# Designing a minibinder for UDP-N-acetylglucosamine kinase

The target is a UDP-N-acetylglucosamine kinase from the Patescibacteria group, possibly just one domain of the protein.

Target sequence: MKLIVLNGSPAAGKSTLAEKLHQDLPMSLLADVDSWRKLISGWRENREKSLKYAYTFTVAAVDAYLQTGNSVIVDKAILSDDSVIDTILSSGKKYGAEVFEFILTAKKDTIIKRAAQRGFHKNGLLTADRVIELWEITQKLIRKRSSAIIIDTSTLDPKEVYQKIRAIIL

The site is mostly helical, with neighbouring loops, and mixes nonpolar side chains with charged ones. An 83-residue minibinder faces it with helices 1 and 3.

Starting design: SSRQLRQSLLRRMENLKEKFRELTGNEELVAEFARIADEAKERARAIQAEADASGDEDDEEAGDRMVEIVAEVIRAKVLFLAQ

This is the structural model for those sequences.
């Protein structure tokens, strides 16, 4: 039984990794924090509060599913709340799961190039300045999350990223 | 507003039994979950009524209390579906 927390910069390759891990871990739950926000009308006008609620829902679902003896993958673009991260990790330890915290990142210029290739046109929420800001937040997380395994994806394709992660969790 | 978010949560609670039945054919689990969901819905409605009577649209404590109720329902749903 495994608990895998995936954190990191936008455009670092995390969503593809999460999908592959979900496919390859039988009966695993993919807990996508941002998907909870669609339960809440008006979340775009209430970004901080809806995120706080989404975290509470994620923690409840993760704890309950780990209690059943099955693996969980927690996926969030940037998970910057140490209390939330530590609560999730503690749930894994409580039920005897192997616990892994990963932070996916890349060089700043690589992140910007990848985000540009995906397009900055979506509803204005992901601008070049916002991508840089989120990359900087990720660097702060790397410095303070001493138990996290840092995956630099700058020179790795999605298959190589997955193989690297799989070698660590097996 | 906090009131707007609380109303959204209440709307999501209205269909809990039916949505749970779609995920399992075990009518004993559906009945057990429905009891938990009905109790949670009543508690959430009471919180909203209390907050509405105060007139404070940004009552964050009422929102936090309601979110914990929803979290209890999510936990129950996960545990029952794993049976």
């Amino acid at each position: 039984m495994k608990l895998i927390v995936l954190n990191g910069s936008p455009a670092a390759g995390k969503s593809t990794l999460a999908e592959k891990l979900h496919q390859d871990l039988p009966m695993s739950l993919l807990a996508d924090v941002d998907s909870w926000r669609k339960l809440i009308s008006g979340w775009r006008e209430n970004r901080e509060k809806s995120l706080k609620y989404a975290y509470t829902f994620t923690v409840a679902a993760v704890d309950a599913y780990l209690q059943t003896g099955n693996s969980v993958i927690v996926d969030k673009a940037i998970l910057s709340d140490d209390s939330v991260i530590d609560t999730i990790l503690s749930s894994g330890k409580k039920y005897g799961a192997e616990v892994f915290e990963f932070i996916l990142t890349a060089k700043k210029d690589t992140i910007i190039k990848r985000a540009a290739q995906r397009g900055f046109h979506k509803n204005g929420l992901l601008t070049a300045d916002r991508v840089i800001e989120l990359w900087e937040i990720t660097q702060k997380l790397i410095r303070k999350r001493s138990s996290a395994i840092i995956i630099d994806t700058s020179t790795l394709d999605p298959k190589e990223v997955y193989q690297k992660i799989r070698a660590i969790i097996l | 507003s906090s009131r707007q978010l609380r109303q959204s949560l209440l709307r999501r609670m209205e269909n809990l039994k039916e949505k749970f039945r779609e995920l399992t054919g075990n009518e004993e689990l559906v009945a057990e979950f429905a009891r938990i969901a009905d109790e949670a819905k009543e508690r959430a409605r009471a919180i909203q009524a209390e907050a509405d009577a105060s007139g404070d649209e940004d009552d964050e404590e009422a929102g936090d209390r309601m979110v914990e109720i929803v979290a209890e329902v999510i936990r129950a749903k996960v545990l029952f579906l794993a049976q």

All structures and binding changes here are computed by a model, not measured. Every mutation is in the binder, and each candidate is built from and compared with the best design so far.

## Candidate 1: L79F

Q: Leu79, in binder helix 3, rests against target Ala64 and Gln67. What does L79F do?

A: Predicted binding is about the same, so the starting design stays. The ring keeps target Gln67 and trades Ala64 for Thr68, perhaps an even exchange.

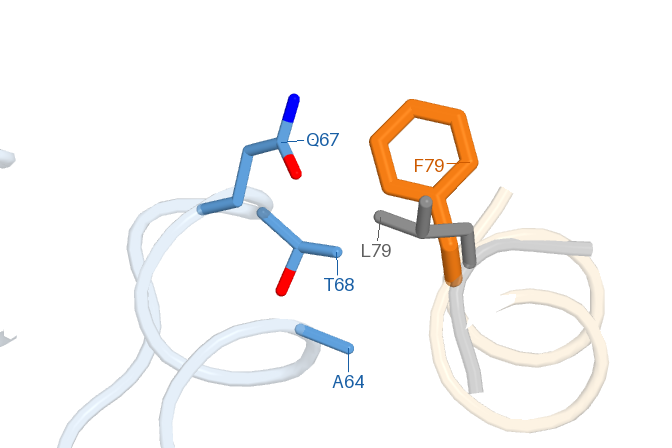
L79F beside target Ala64, Gln67 and Thr68, with the old side chain gray, the new one orange and target residues blue. The close-ups each come from a single predicted structure, whose polar contacts are dashed; only those that persist from model to model count as bonds in the text.

## Candidate 2: N15K, K19Q

Q: Asn15 and Lys19, in binder helix 1, make no lasting contact with the target. How does N15K with K19Q fare?

A: It is a better predicted binder and becomes the best design so far. Neither new side chain settles against the target, so contacts do not explain the gain.

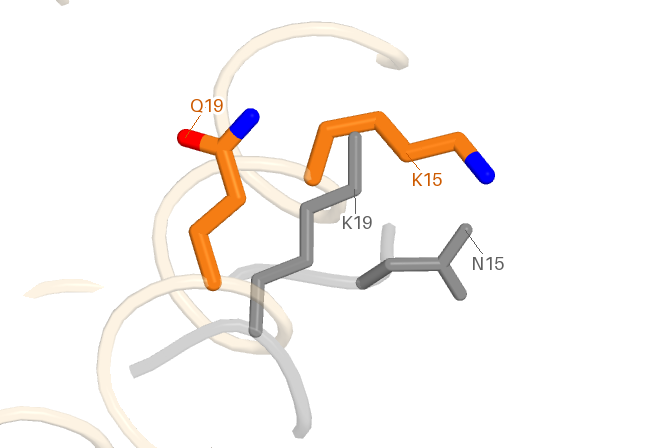
N15K and K19Q, with the old binder laid onto the new pose and no target residue close enough to draw.

## Candidate 3: L81M

Q: Leu81, near the end of binder helix 3, has no regular target partner. What follows from L81M?

A: The result is a better predicted binder, and Met81 is carried forward. It has no regular partner either, leaving the reason unclear.

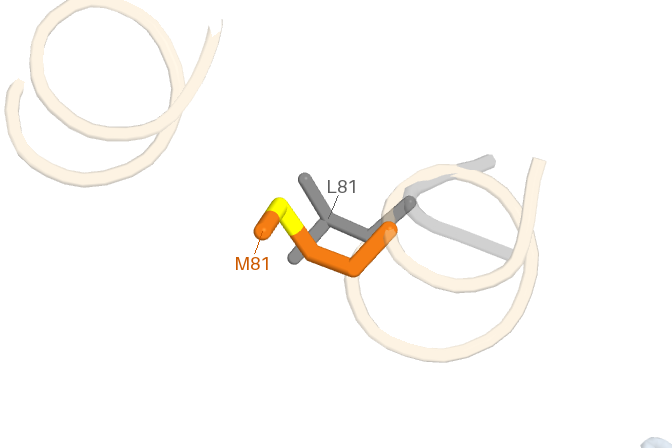
L81M, with no target residue close enough to draw.

## Candidate 4: S8A, R75F

Q: Binder Ser8 hydrogen-bonds to the backbone of target Ser41. Binder Arg75 forms a salt bridge with target Asp63, hydrogen-bonds to Gln67 and lies against Ala64. What happens with S8A and R75F?

A: This is a far poorer predicted binder and is dropped. The model cannot place it reliably. Both mutations remove hydrogen-bonding groups, and either loss could matter.

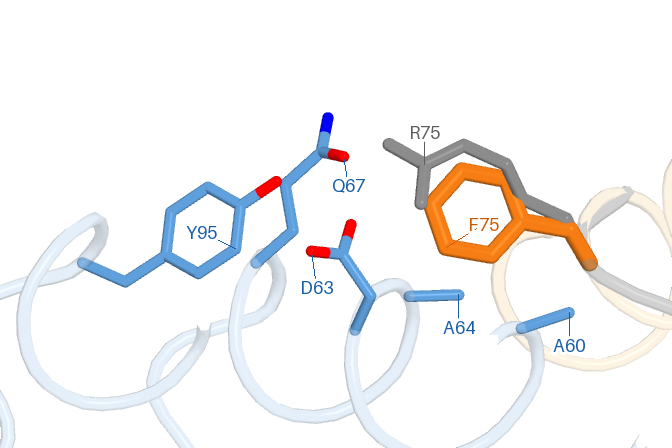
R75F laid onto the earlier design's pose, near target Asp63, Ala64 and Gln67.

## Candidate 5: L5E, R75F, L79F

Q: Leu5, in binder helix 1, leans on target Asn46 and Lys49. Binder Arg75 pairs with target Asp63, and binder Leu79 meets target Ala64 and Gln67. How do L5E, R75F and L79F work together?

A: They give a far poorer predicted binder, which is set aside. No dependable pose emerges. Since L79F alone changed little, suspicion falls on the other two.

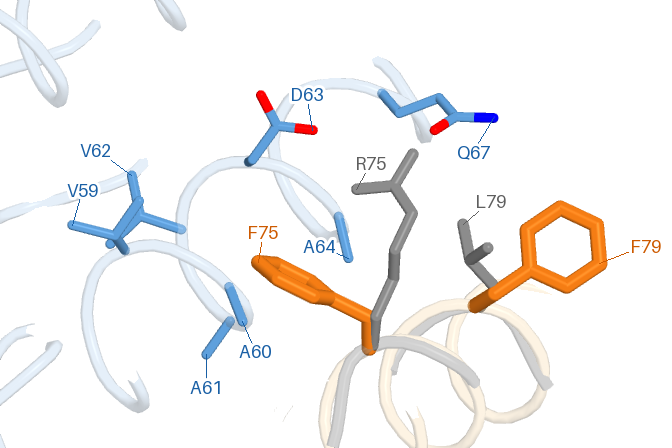
R75F and L79F laid onto the earlier design's pose, near target Asp63, Ala64 and Gln67.

## Candidate 6: L5F, E68R, V70F

Q: Binder Leu5 meets target Asn46 and Lys49. In binder helix 3, Glu68 grazes target Thr56 and Val70 touches target Phe57. What comes of L5F, E68R and V70F?

A: A far poorer predicted binder results, and nothing is kept. Its position on the target is uncertain. Crowding by the rings or the reversed charge could be responsible.

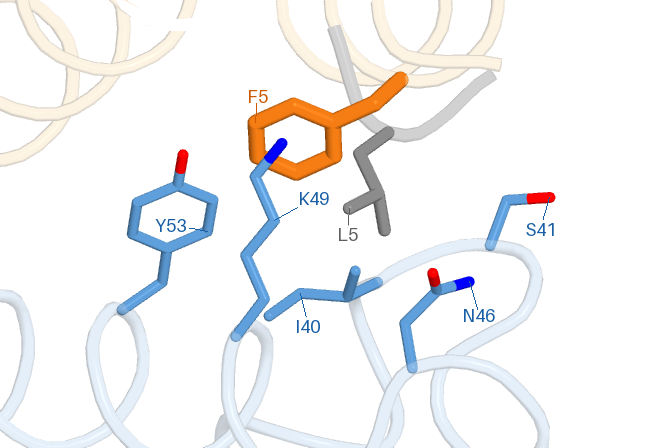
L5F near target Asn46, Lys49 and Tyr53.

## Candidate 7: R75F

Q: Binder Arg75 engages target Asp63, Ala64 and Gln67. What does R75F do alone?

A: It makes a far poorer predicted binder, with no reliable placement, so Arg75 stays. A phenyl ring offers neither charge nor hydrogen bonds, probably leaving target Asp63 unpartnered. This mutation could by itself account for candidates 4 and 5.

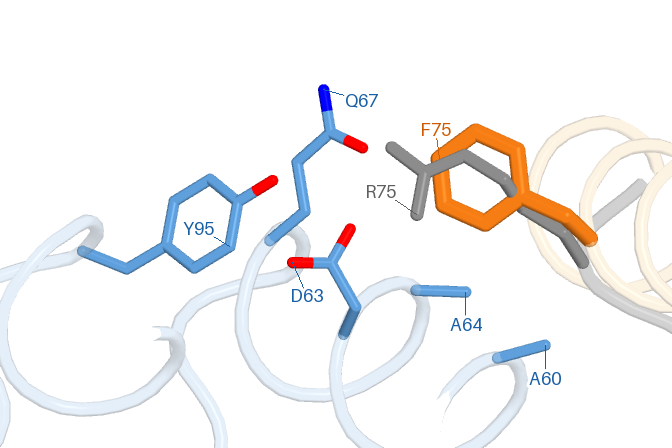
R75F near target Asp63, Ala64 and Gln67.

## Candidate 8: L5E

Q: Binder Leu5 lies against target Asn46 and Lys49. What is the effect of L5E alone?

A: The candidate is a far poorer predicted binder, so Leu5 stays. Glu5 hydrogen-bonds to target Asn46 and forms a salt bridge with Lys49. However, binder Glu60 loses its own bridge to that lysine, and binder Arg12 leaves target Leu39. The new polar bonds apparently cannot replace leucine's nonpolar packing.

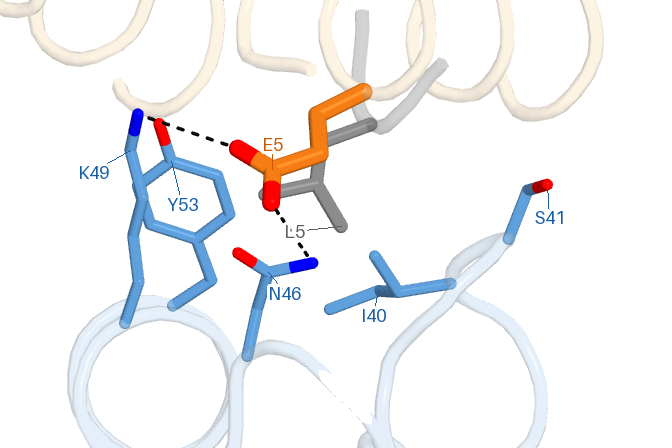
L5E near target Asn46, Lys49 and Tyr53.

## Candidate 9: R12A, I74V, L79F

Q: Arg12, in binder helix 1, touches target Leu39. Ile74, in binder helix 3, sits against target Trp36, Phe57 and Ala61, while binder Leu79 meets target Ala64 and Gln67. What do R12A, I74V and L79F bring?

A: Together they yield a far better predicted binder, now the best design so far. Val74 keeps the same partners, Phe79 meets target Thr68, and Ala12 only skims target Leu39. Binder Lys15 and Leu16 now reach Leu39, and binder Ser8 reaches target Ile40, although binder Asp64 loses its salt bridge with target Lys52. Removing the long arginine may let helix 1 settle closer, but no mutation can be credited alone.

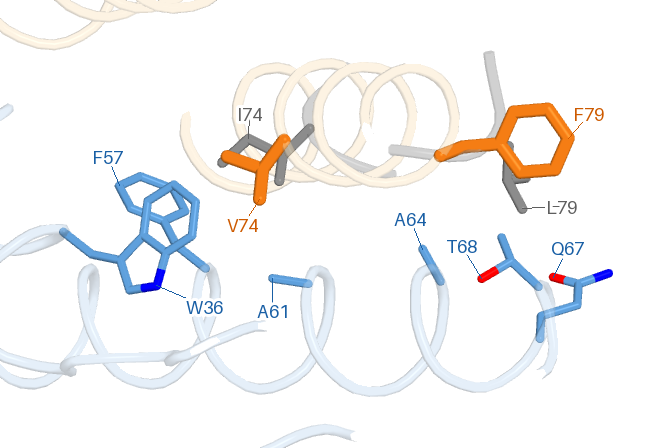
I74V and L79F with target Trp36, Phe57, Ala61 and Thr68.

## Candidate 10: L5E, A12L

Q: Binder Leu5 contacts target Asn46 and Lys49, and binder Ala12 skims target Leu39. How does L5E with A12L compare?

A: It is a poorer predicted binder and is not kept. Glu5 pairs with target Lys49, and Leu12 touches target Leu39 and Phe57, but binder Lys15 and Leu16 lose Leu39. Given candidate 8, L5E is a likely cause, leaving the effect of A12L open.

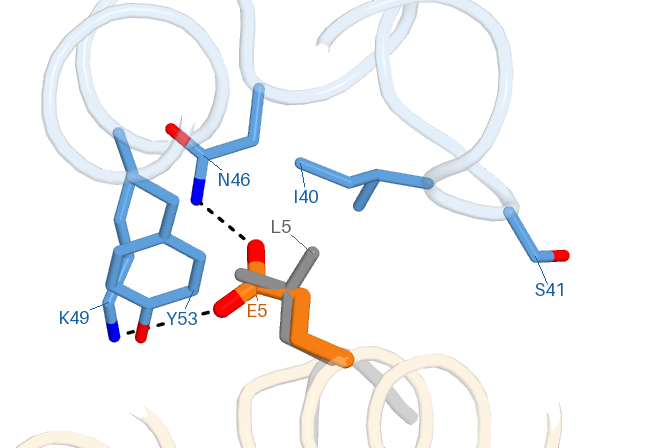
L5E near target Ile40, Asn46 and Lys49.

## Candidate 11: V74I, M81L

Q: Binder Val74 nestles against target Trp36, Phe57 and Ala61, and binder Met81 now brushes target Met27, Leu29 and Tyr65. What if V74I and M81L restore the original residues?

A: This is an about equally good predicted binder, so the best design so far stands. Ile74 keeps valine's partners, and Leu81 brushes only target Met27. Either branched side chain seems to suit position 74, which hints that I74V did not drive candidate 9.

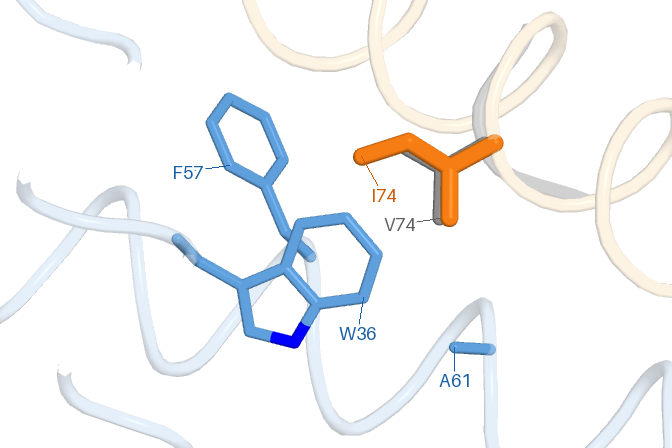
V74I with target Trp36, Phe57 and Ala61.

## Candidate 12: S2N, L5G

Q: In binder helix 1, Ser2 lightly touches target Lys49, and Leu5 rests on target Asn46 and Lys49. What do S2N and L5G change?

A: The pair makes a poorer predicted binder and is discarded. Asn2 hydrogen-bonds to target Lys49, but Gly5 loses leucine's contacts and binder Glu60 loses its salt bridge. Glycine also tends to loosen helices, so it is the likelier cause, though untested alone.

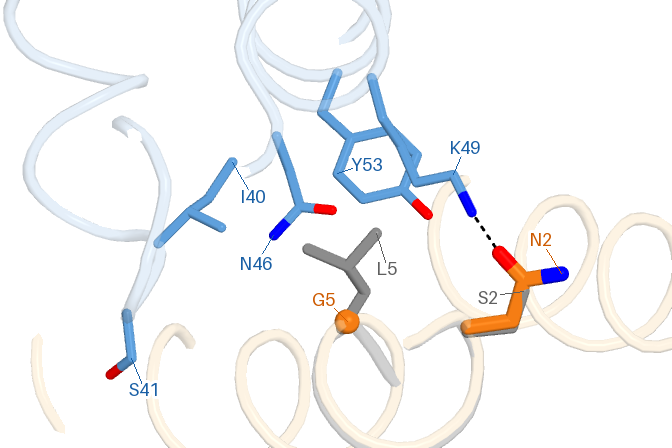
S2N and L5G near target Asn46 and Lys49.

## Candidate 13: A82D

Q: Ala82, at the end of binder helix 3, lies against target Tyr65 and Thr68. What does A82D do?

A: It gives a poorer predicted binder, so Ala82 remains. Asp82 keeps target Thr68 and hydrogen-bonds to Asn70, but loses Tyr65. Shielding a charge from water here may cost more than the bond returns.

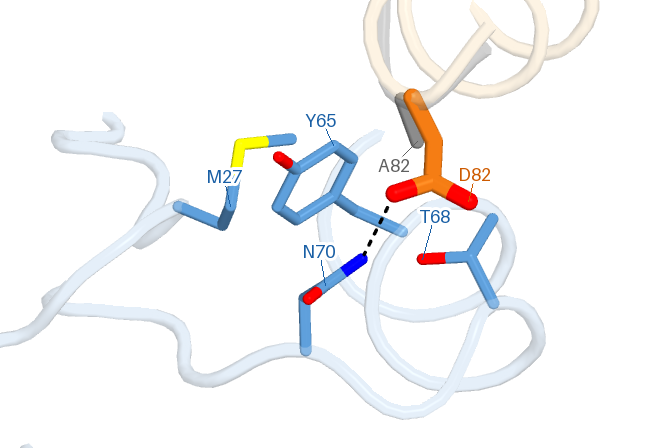
A82D with target Tyr65, Thr68 and Asn70.

## Candidate 14: V70Y, A71W

Q: In binder helix 3, Val70 touches target Phe57, and Ala71 grazes target Thr56, Phe57 and Ala60. How do V70Y and A71W fare?

A: The outcome is a far poorer predicted binder, and neither is kept. The model finds no convincing pose. The helices probably lie too close here for such large rings.

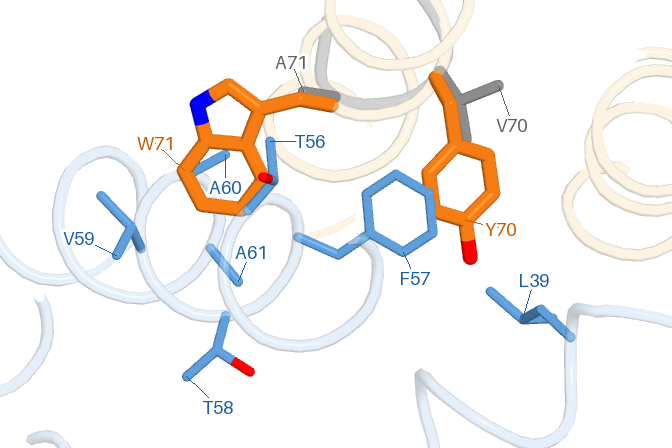
V70Y and A71W laid onto the earlier design's pose, near target Thr56, Phe57 and Ala60.

## Candidate 15: K15W, V67L

Q: Binder Lys15 touches target Leu39, and Val67, in binder helix 3, sits against target Tyr53, Thr56 and Phe57. What follows from K15W and V67L?

A: A far poorer predicted binder emerges and is dropped. Both new residues keep the old partners, but binder Leu16 moves from target Leu39 to Trp36, and binder Ser8 and Arg75 lose packing against target Ser41 and Asp63, respectively. Added bulk at either position may shift the whole fit.

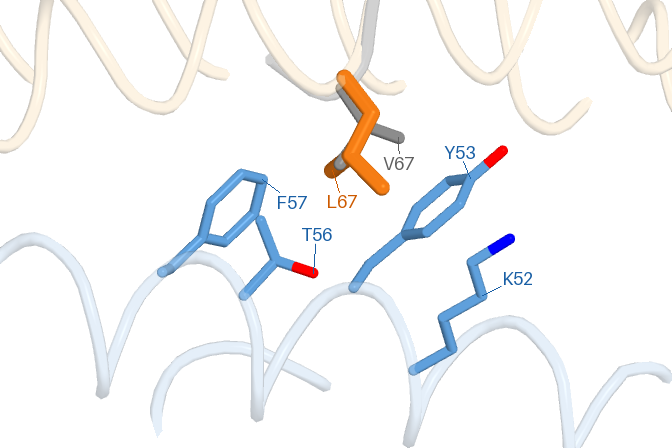
V67L with target Tyr53, Thr56 and Phe57.

## Candidate 16: M81A

Q: Binder Met81 brushes target Met27, Leu29 and Tyr65. What does M81A do?

A: It is neither a clearly better nor a clearly poorer predicted binder, and Met81 stays. Ala81 loses those faint contacts, suggesting that they add little in this design.

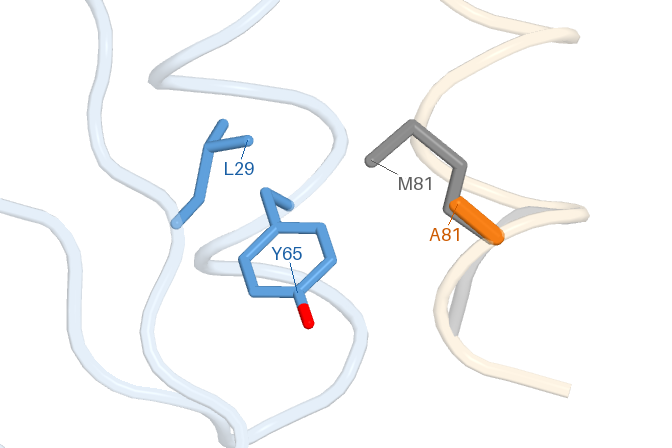
M81A near target Leu29 and Tyr65.

## Candidate 17: L5R, S8A, L16Y

Q: In binder helix 1, Leu5 meets target Asn46 and Lys49, Ser8 meets target Ile40 and hydrogen-bonds to the Ser41 backbone, and Leu16 touches target Leu39. What comes of L5R, S8A and L16Y?

A: These produce a far poorer predicted binder, which is set aside. Its placement is unreliable. Repulsion from target Lys49, the missing serine hydroxyl or tyrosine's bulk could each contribute.

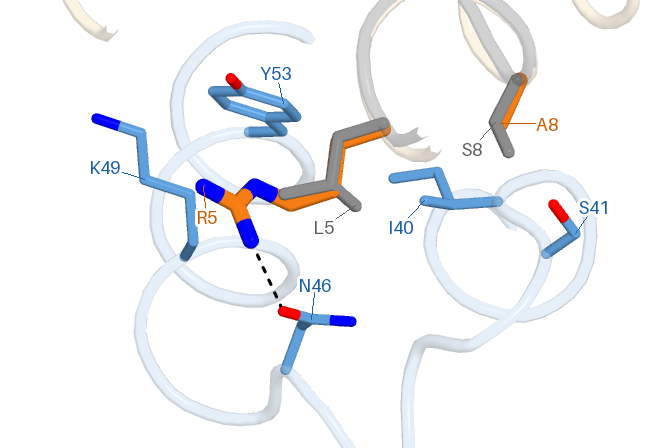
L5R and S8A near target Ser41, Asn46 and Lys49.

## Candidate 18: E60Q

Q: Glu60, in binder helix 3, forms a salt bridge with target Lys49. What is the effect of E60Q?

A: The candidate is a comparable predicted binder, so Glu60 stays. Gln60 hydrogen-bonds to the same lysine, suggesting that a neutral polar partner is enough.

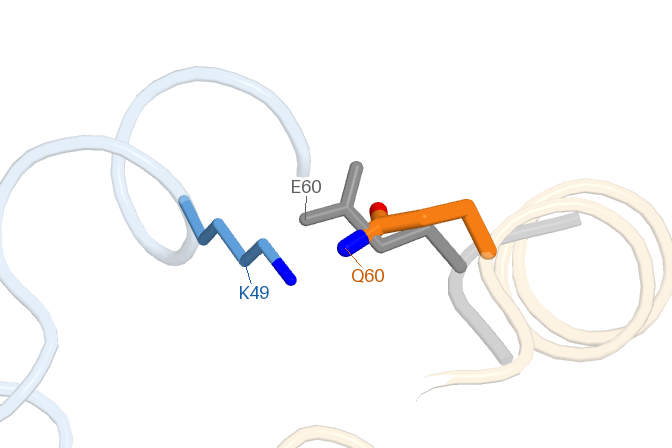
E60Q with target Lys49.

## What the target wants

The overall best is candidate 9, a far better predicted binder than the start. It carries R12A, N15K, K19Q, I74V, L79F and L81M.

Final design: SSRQLRQSLLRAMEKLKEQFRELTGNEELVAEFARIADEAKERARAIQAEADASGDEDDEEAGDRMVEIVAEVVRAKVFFMAQ

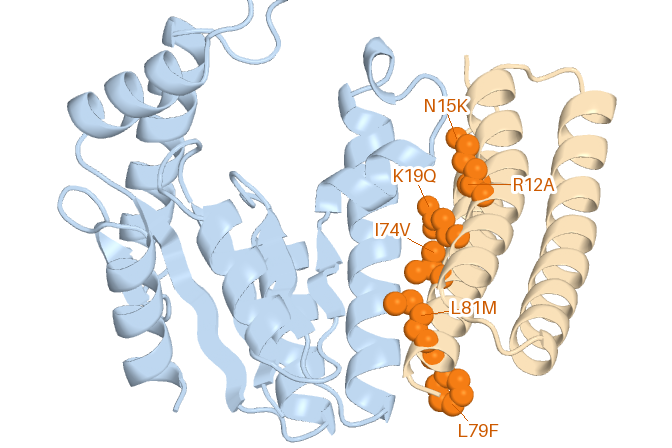
The final complex, with the target pale blue, the binder pale orange and side chains that differ from the start as orange spheres.

The predictions favor compact nonpolar side chains along binder helix 3. Val67, Val70, Val74 and Val78 cover the target surface around Trp36, Tyr53, Phe57, Ala61 and Tyr65, with isoleucine apparently also suitable at 74. Binder Ala82 fits against target Tyr65 and Thr68, and binder Arg75 supplies a positive partner for target Asp63.

On binder helix 1, they favor Leu5 against target Asn46 and Lys49. The best design also has Ser8 bonded to the target Ser41 backbone, Leu9 against target Tyr53, and a small residue at 12, with Lys15 and Leu16 reaching target Leu39. These preferences were not tested singly. Binder positions 60, 79 and 81 look more tolerant.

The predictions argue against phenylalanine at binder position 75 and acidic residues at 5 or 82, even where these gain polar bonds. Less certainly, since the mutations came in groups, they discourage glycine at 5 and extra bulk at 15, 67, 70 and 71.